# Antibody mutations against a histidine–tRNA ligase

The target is histidine–tRNA ligase, cytoplasmic-like, from Neognathae, possibly a single domain.

Target sequence: MSCVFPRGRSLPPARLSPQAAGEKVRATETEVLVATPQKHLLTARLKLISELWDAGIKAEMLYKKDPKLLKQLQYCEDTGIPLAAIVGEQELTDGVVKLRDVATREEVDIPREKLVAEIRRRLAP

Starting antibody Fv, numbered sequentially along each chain: VH: QVQLVQSGAEVKKPGASVKVSCKASGYTSTSPYIHWVRQAPGQGLEWMGYINFLGGITKYNEKFRGKATMTSDTSASTAYMELSSLRSDDTAVYYCARRLDYTPILAYWGQGTTVTVSS VL: DIVMTQSPSTLSASVGDRVTITCKASQDIDDNLAWYQQKPGKAPKLLISDADDLQSGVPSRFSGSGSGTEFTLTISSLQPDDFATYFCQQSDSFPLTFGQGTKLEIK

The predicted pose of the binder on its target:
Amino acid sequence: MSCVFPRGRSLPPARLSPQAAGEKVRATETEVLVATPQKHLLTARLKLISELWDAGIKAEMLYKKDPKLLKQLQYCEDTGIPLAAIVGEQELTDGVVKLRDVATREEVDIPREKLVAEIRRRLAP
Amino acid sequence: QVQLVQSGAEVKKPGASVKVSCKASGYTSTSPYIHWVRQAPGQGLEWMGYINFLGGITKYNEKFRGKATMTSDTSASTAYMELSSLRSDDTAVYYCARRLDYTPILAYWGQGTTVTVSS
Amino acid sequence: DIVMTQSPSTLSASVGDRVTITCKASQDIDDNLAWYQQKPGKAPKLLISDADDLQSGVPSRFSGSGSGTEFTLTISSLQPDDFATYFCQQSDSFPLTFGQGTKLEIK
Repeated sequence: MSCVFPRGRSLPPARLSPQAAGEKVRATETEVLVATPQKHLLTARLKLISELWDAGIKAEMLYKKDPKLLKQLQYCEDTGIPLAAIVGEQELTDGVVKLRDVATREEVDIPREKLVAEIRRRLAP
Repeated sequence: QVQLVQSGAEVKKPGASVKVSCKASGYTSTSPYIHWVRQAPGQGLEWMGYINFLGGITKYNEKFRGKATMTSDTSASTAYMELSSLRSDDTAVYYCARRLDYTPILAYWGQGTTVTVSS
Repeated sequence: DIVMTQSPSTLSASVGDRVTITCKASQDIDDNLAWYQQKPGKAPKLLISDADDLQSGVPSRFSGSGSGTEFTLTISSLQPDDFATYFCQQSDSFPLTFGQGTKLEIK
């Protein structure tokens, strides 16, 4: 979920309509967390995040060799990162990336070659 | 809760084919992958392959390439596995299963479909 | 293909015993190892994922350990309900492969 403060309004920086006090204030400018649920997929994680960086997408990953998926998703929720790009062994084999909307928990398999375009579409104002 | 319900037992003659179905129900946001696993009488478990339920992308264990054909019907939430040119050593229980989160660990299993090939 | 070798093939034990089943991988699979219990006429049931993560609803007397090439499943105090065949499975790479199984017989 992205929190945006409209210009010219006298609103506390920590609050955004319409969900009143329930909305999270983002701790980072990161747009996408790149996650792999298995230890041996670290190289795949690095390749994917490099592609996103080359495309100008604000992406990060946890640097642990074997971060648990639940911990990675919790980090997104805690910091306000709106999207997770998840690649397990099957996704890697199939040439797809599972793109998760963190707020809604909806997931879609996106072909690797279309991932950047889809991320940009979801992040567009 | 995720449930996988498979089609009923089949008795076939050598040379015939059989198509086993696996319907997912009670499902919300779990993985679209359906795996197929075989267990011959008194034997262990053999992974046969998987199908990505939403896109039809498949991966086969090479041992079963040409024997098994996996397909899906997304609108019916159903995966299928067809076994061709049946032989007596194809007699087994065939399971469908779904993975745990995003790992190929098989957390949810159908009840199994017994296929018996006898002359 | 990664070969998974279980030992022993058959194990007889009494109620209350501590039971250990070993699974050996032919190559390093990190912690990508699952344990299943299968009772006659039933589908396998996942007990443990990622070598040591106990699944919801599985009794705490079950535990897993290991990484790399050697893994163990331990039942700390055997109960009558634990009579079953146990399989390990590697999830590191395709094709997925299972151990040959360990039949646990209760005296």

Every structure and change in binding here is a prediction, not a measurement.

## Design 1

Problem: What follows from tyrosine in place of light-chain Ser91 and glutamate in place of light-chain Asp92?

Solution: Predicted binding is about unchanged, so the starting antibody remains the baseline. Backbone hydrogen bonds to target Gln38 and His40 disappear, as does light-chain Asn32's bond to Gln38. The tyrosine makes little contact, but the glutamate rests against His40, perhaps compensating.

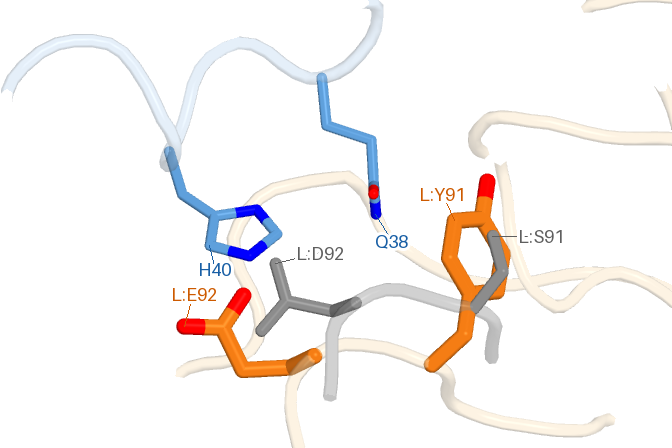
Light-chain Ser91 and Asp92 (gray) become tyrosine and glutamate (orange) beside target Gln38 and His40 (blue). The close-ups each come from a single predicted structure, whose polar contacts are dashed; the description keeps to bonds found in a majority of the models.

## Design 2

Problem: How does asparagine in place of light-chain Ser93 fare?

Solution: Predicted binding is reduced, and the baseline stays. Serine only grazes target Glu89, and the variant cannot be placed reliably, so contacts do not explain the loss.

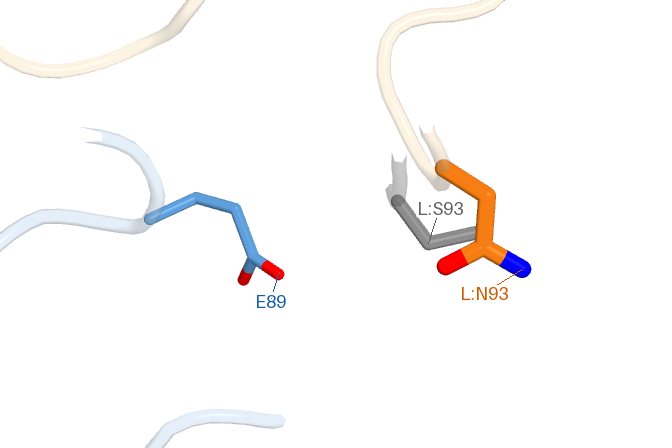
Asparagine replaces light-chain Ser93, shown with target Glu89.

## Design 3

Problem: What about threonine in place of light-chain Asn32?

Solution: It is predicted to be tolerated, but is not kept. Asparagine hydrogen-bonds to target Gln38 and His40, which the shorter threonine scarcely reaches. These bonds may offer little over bonding to water.

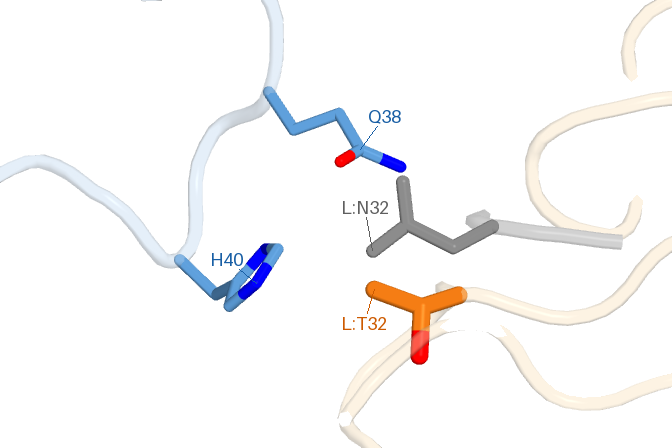
Threonine replaces light-chain Asn32 near target Gln38 and His40.

## Design 4

Problem: What happens with leucine in place of heavy-chain Pro32 and threonine in place of heavy-chain Tyr33?

Solution: Predicted binding is improved, making this the baseline. Proline hardly touches the target, and leucine makes no lasting contact. Tyrosine lies against target Gln90 and Asp94, hydrogen-bonding to Asp94; the smaller threonine bonds to Gln90 instead, while heavy-chain His35 loses its Gln90 bond.

Heavy-chain Asn52 now bonds to target Asp94, heavy-chain Arg99 presses against target Gln90, and light-chain Phe94 reaches target Thr93. Removing the ring may let neighbors settle closer, though neither mutation is tested alone.

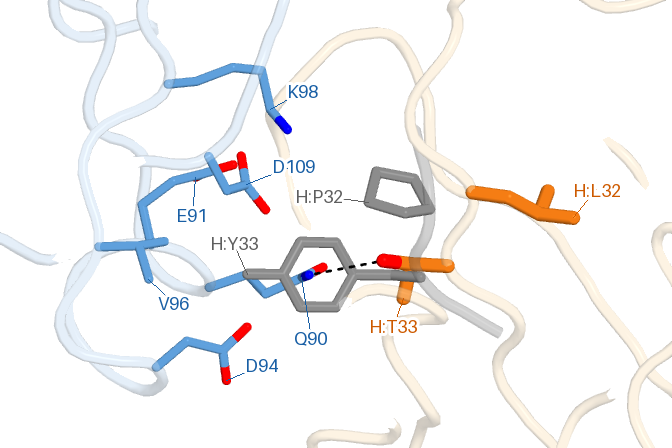
Leucine and threonine replace heavy-chain Pro32 and Tyr33 near target Gln90, Asp94 and Lys98.

## Design 5

Problem: How do tryptophan in place of heavy-chain Ser31 and glutamine in place of light-chain Asn32 fare?

Solution: They come out roughly level in the prediction, and the baseline stands. Tryptophan trades serine's hydrogen bond to target Lys98 for packing against Val108 and Asp109. Glutamine keeps a bond to target Gln38 and exchanges His40 for the Pro37 backbone. Heavy-chain Tyr102 and Thr103 lose packing against target Pro37, so gains and losses may cancel.

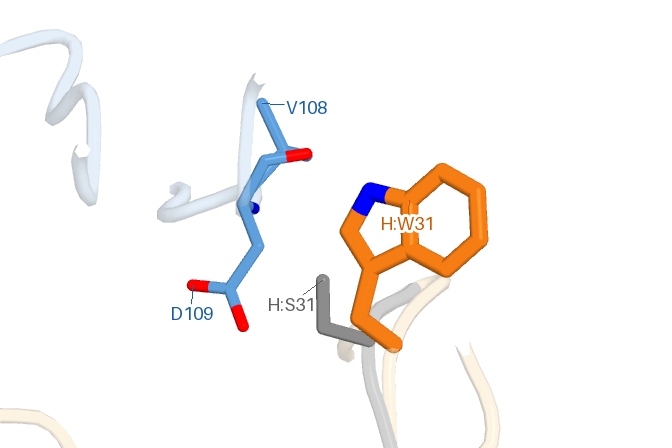
Tryptophan replaces heavy-chain Ser31 near target Val108 and Asp109, with the old binder overlaid on the new pose.

## Design 6

Problem: What follows from phenylalanine in place of heavy-chain Arg99 and glutamate in place of light-chain Asp50?

Solution: The pair is predicted to be severely damaging and is dropped. In the baseline, the arginine hydrogen-bonds to target Gln90 and forms a salt bridge with Glu91, while the aspartate pairs with target Lys68. The variant has no dependable pose. Phenylalanine can make neither of arginine's polar interactions, a plausible cause, although either mutation could contribute.

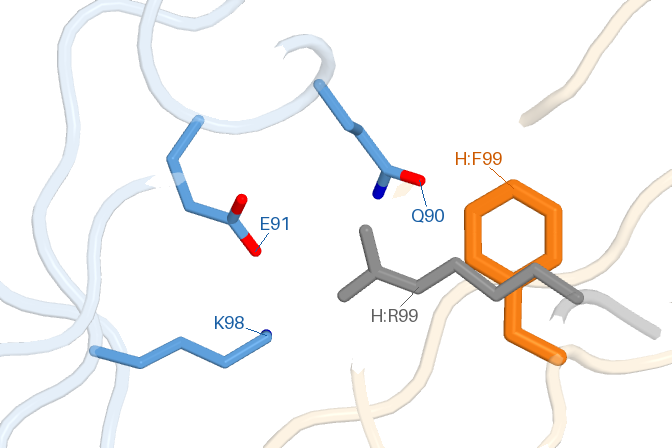
Phenylalanine replaces heavy-chain Arg99, shown with target Gln90, Glu91 and Lys98.

## Design 7

Problem: What does leucine in place of light-chain Phe94 do?

Solution: Predicted binding is greatly reduced, so phenylalanine stays. Its ring covers target Glu89, Gln90 and Thr93, whereas the variant's placement is uncertain. Leucine is also hydrophobic, but may lack the broad, flat surface this patch favors.

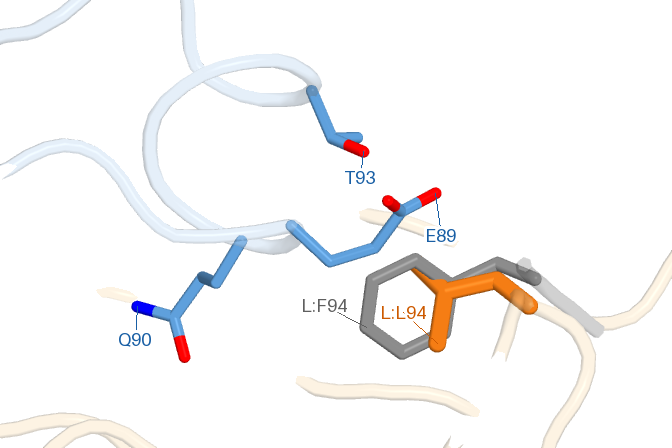
Leucine replaces light-chain Phe94, shown with target Glu89, Gln90 and Thr93.

## Design 8

Problem: What about asparagine in place of heavy-chain Arg99 and glutamine in place of heavy-chain Thr103?

Solution: This design comes out far behind in the prediction and is discarded. No trustworthy pose emerges. Short, neutral asparagine cannot reproduce the salt bridge to target Glu91, and threonine's packing against target Pro37 and Gln38 may also be lost.

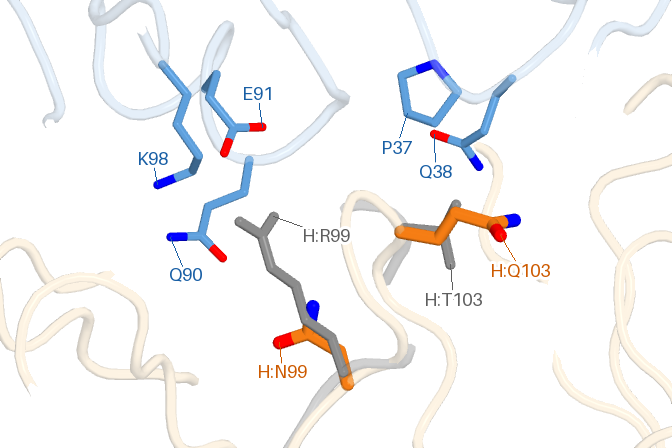
Asparagine and glutamine replace heavy-chain Arg99 and Thr103, overlaid on the earlier pose near target Pro37, Gln38, Gln90 and Glu91.

## Design 9

Problem: What happens with glycine in place of heavy-chain Ser31 and aspartate in place of heavy-chain Lys59?

Solution: The pair is predicted to be damaging, so the baseline holds. Serine's bond to target Lys98 and lysine's packing against target Thr93 vanish. The antibody sits differently, with glycine brushing target Asp78 and aspartate against target Arg105, making blame hard to assign.

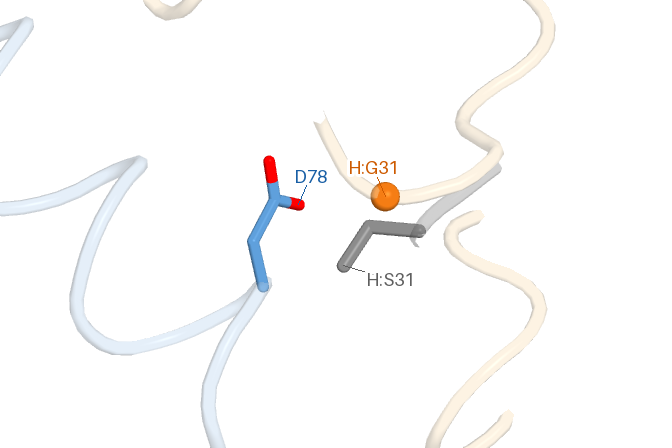
Glycine replaces heavy-chain Ser31 near target Asp78, with the old binder overlaid on the new pose.

## Design 10

Problem: How do aspartate in place of heavy-chain Thr33 and alanine in place of heavy-chain Tyr102 fare?

Solution: They come out ahead in the prediction and join the baseline. Aspartate keeps the hydrogen bond to target Gln90, despite approaching the target's like-charged Asp109. Tyrosine contacts target Pro37, Leu69, Ile86, Lys98 and Glu107, whereas alanine only skims the surface.

Heavy-chain Lys59 and Thr103 lose packing, but heavy-chain His35 regains its bond to target Gln90, and heavy-chain Asn52 and Asp101 settle against target Asp94 and Leu69, respectively. Less bulk may allow a better fit, though the mutations' effects cannot be separated.

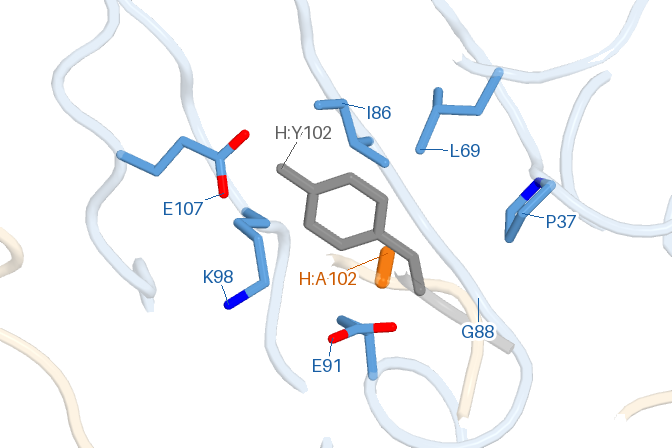
Alanine replaces heavy-chain Tyr102 near target Pro37, Leu69, Ile86, Lys98 and Glu107.

## Design 11

Problem: What does arginine in place of heavy-chain Asn52 do?

Solution: It is predicted to be advantageous and is carried forward. Asparagine hydrogen-bonds to target Asp94; arginine forms salt bridges with target Glu91, Asp94 and Asp109 and lies against Val96. A long, positive side chain suits this acidic cluster, apparently outweighing repulsion from target Lys98.

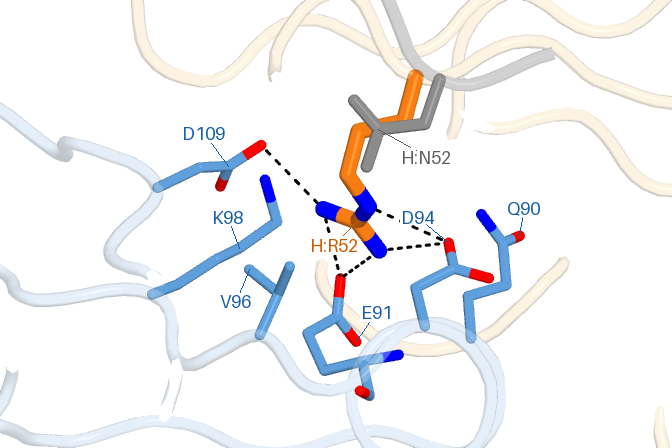
Arginine replaces heavy-chain Asn52 among target Glu91, Asp94, Val96, Lys98 and Asp109.

## Design 12

Problem: What about aspartate in place of light-chain Ser93?

Solution: Predicted binding is essentially unchanged, and serine stays. Serine has no consistent contact here. Aspartate brings a like charge near target Glu89, but water may screen the repulsion.

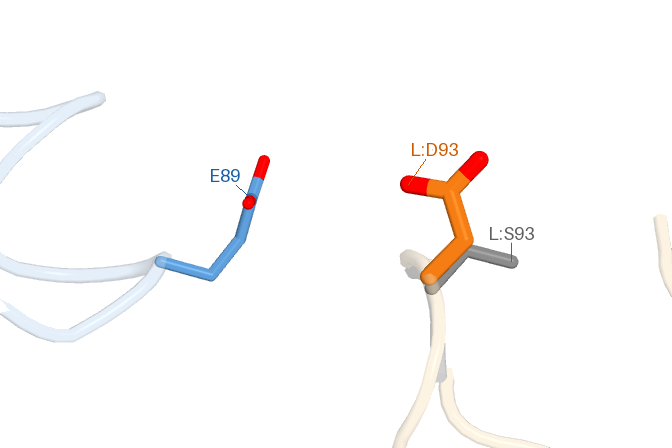
Aspartate replaces light-chain Ser93 near target Glu89.

## Design 13

Problem: How does leucine in place of heavy-chain Ile57 fare?

Solution: The mutation is predicted to be tolerated, without displacing the baseline. Both side chains rest against target Asp94, suggesting that their different branching matters little.

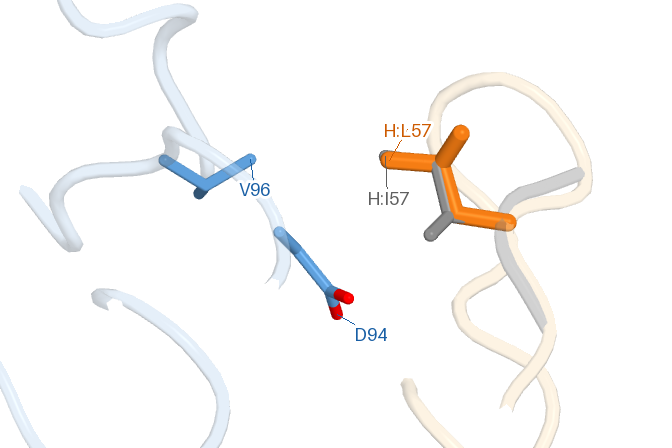
Leucine replaces heavy-chain Ile57 near target Asp94 and Val96.

## Design 14

Problem: What follows from glycine in place of heavy-chain Ala102?

Solution: Predicted binding is reduced, so alanine remains. Both lightly touch the same patch, including target Pro37, Leu69 and Ile86, but heavy-chain Arg52 loses its packing against target Glu91. Glycine may leave the loop too flexible.

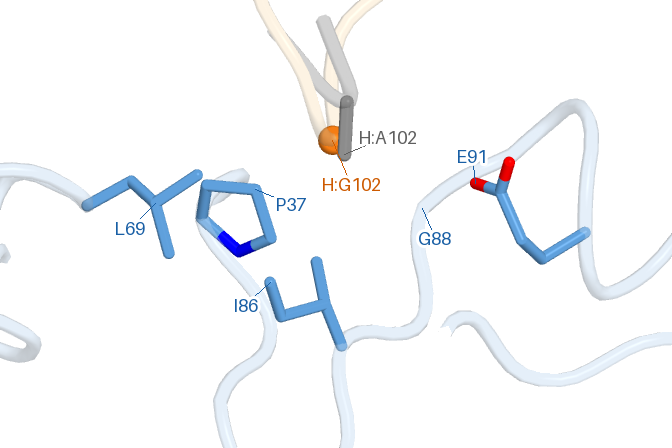
Glycine replaces heavy-chain Ala102 near target Pro37, Leu69, Ile86 and Glu91.

## Design 15

Problem: What does histidine in place of heavy-chain Arg99 do?

Solution: It is predicted to be highly damaging, and arginine stays. The complex cannot be modelled with confidence. Shorter and mostly neutral, histidine probably cannot sustain the salt bridge to target Glu91.

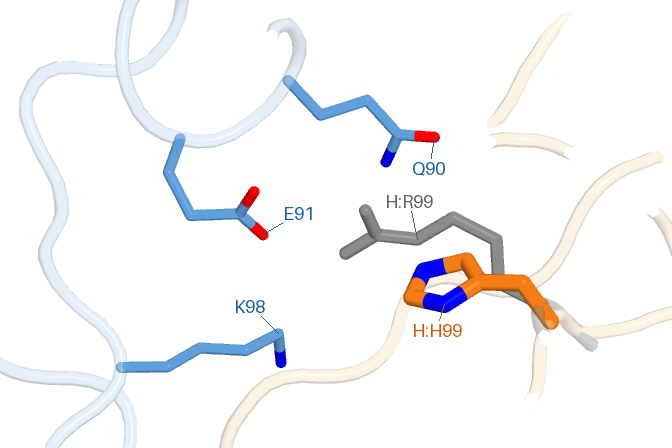
Histidine replaces heavy-chain Arg99, overlaid on the earlier pose near target Gln90, Glu91 and Lys98.

## Design 16

Problem: What happens with tyrosine in place of heavy-chain Arg99 and proline in place of light-chain Phe94?

Solution: Predicted binding is sharply reduced, and neither is kept. Tyrosine preserves the hydrogen bond to target Gln90 but not the salt bridge to Glu91. Proline contacts target Glu89 but no longer Gln90. Both losses may matter.

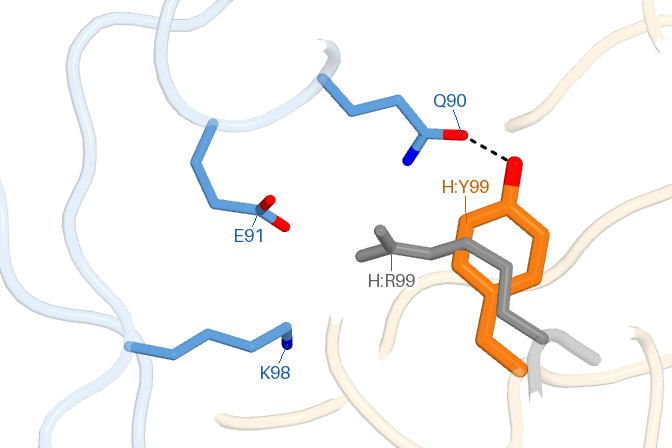
Tyrosine replaces heavy-chain Arg99 near target Gln90, Glu91 and Lys98.

## What the predictions favor

Design 11 is best overall, far ahead of the start in predicted binding. It carries heavy-chain Leu32, Asp33, Arg52 and Ala102, with the light chain unchanged.

Final sequence: VH: QVQLVQSGAEVKKPGASVKVSCKASGYTSTSLDIHWVRQAPGQGLEWMGYIRFLGGITKYNEKFRGKATMTSDTSASTAYMELSSLRSDDTAVYYCARRLDATPILAYWGQGTTVTVSS VL: DIVMTQSPSTLSASVGDRVTITCKASQDIDDNLAWYQQKPGKAPKLLISDADDLQSGVPSRFSGSGSGTEFTLTISSLQPDDFATYFCQQSDSFPLTFGQGTKLEIK

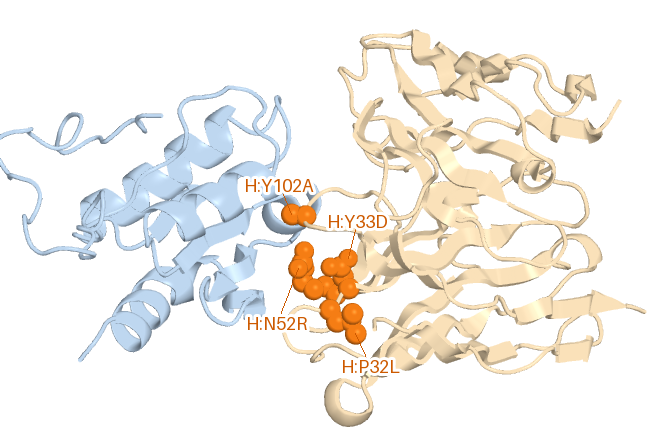
The final complex shows the target in pale blue, the binder in pale orange and mutated side chains as orange spheres.

The predictions favor long, positive side chains facing the target's acidic patch: heavy-chain Arg52 at target Glu91, Asp94 and Asp109, and heavy-chain Arg99 at target Gln90 and Glu91. They also favor the aromatic ring of light-chain Phe94 against target Glu89 and Gln90. A small hydrogen-bonding residue at heavy-chain position 33 and alanine at 102 appear suitable, although both arrive in paired mutations.

Light-chain positions 32, 91 and 92 and heavy-chain position 57 tolerate the mutations tried. The predictions argue against replacing heavy-chain Arg99 or light-chain Phe94, placing glycine at heavy-chain 102 or asparagine at light-chain 93, and combining heavy-chain Gly31 with Asp59.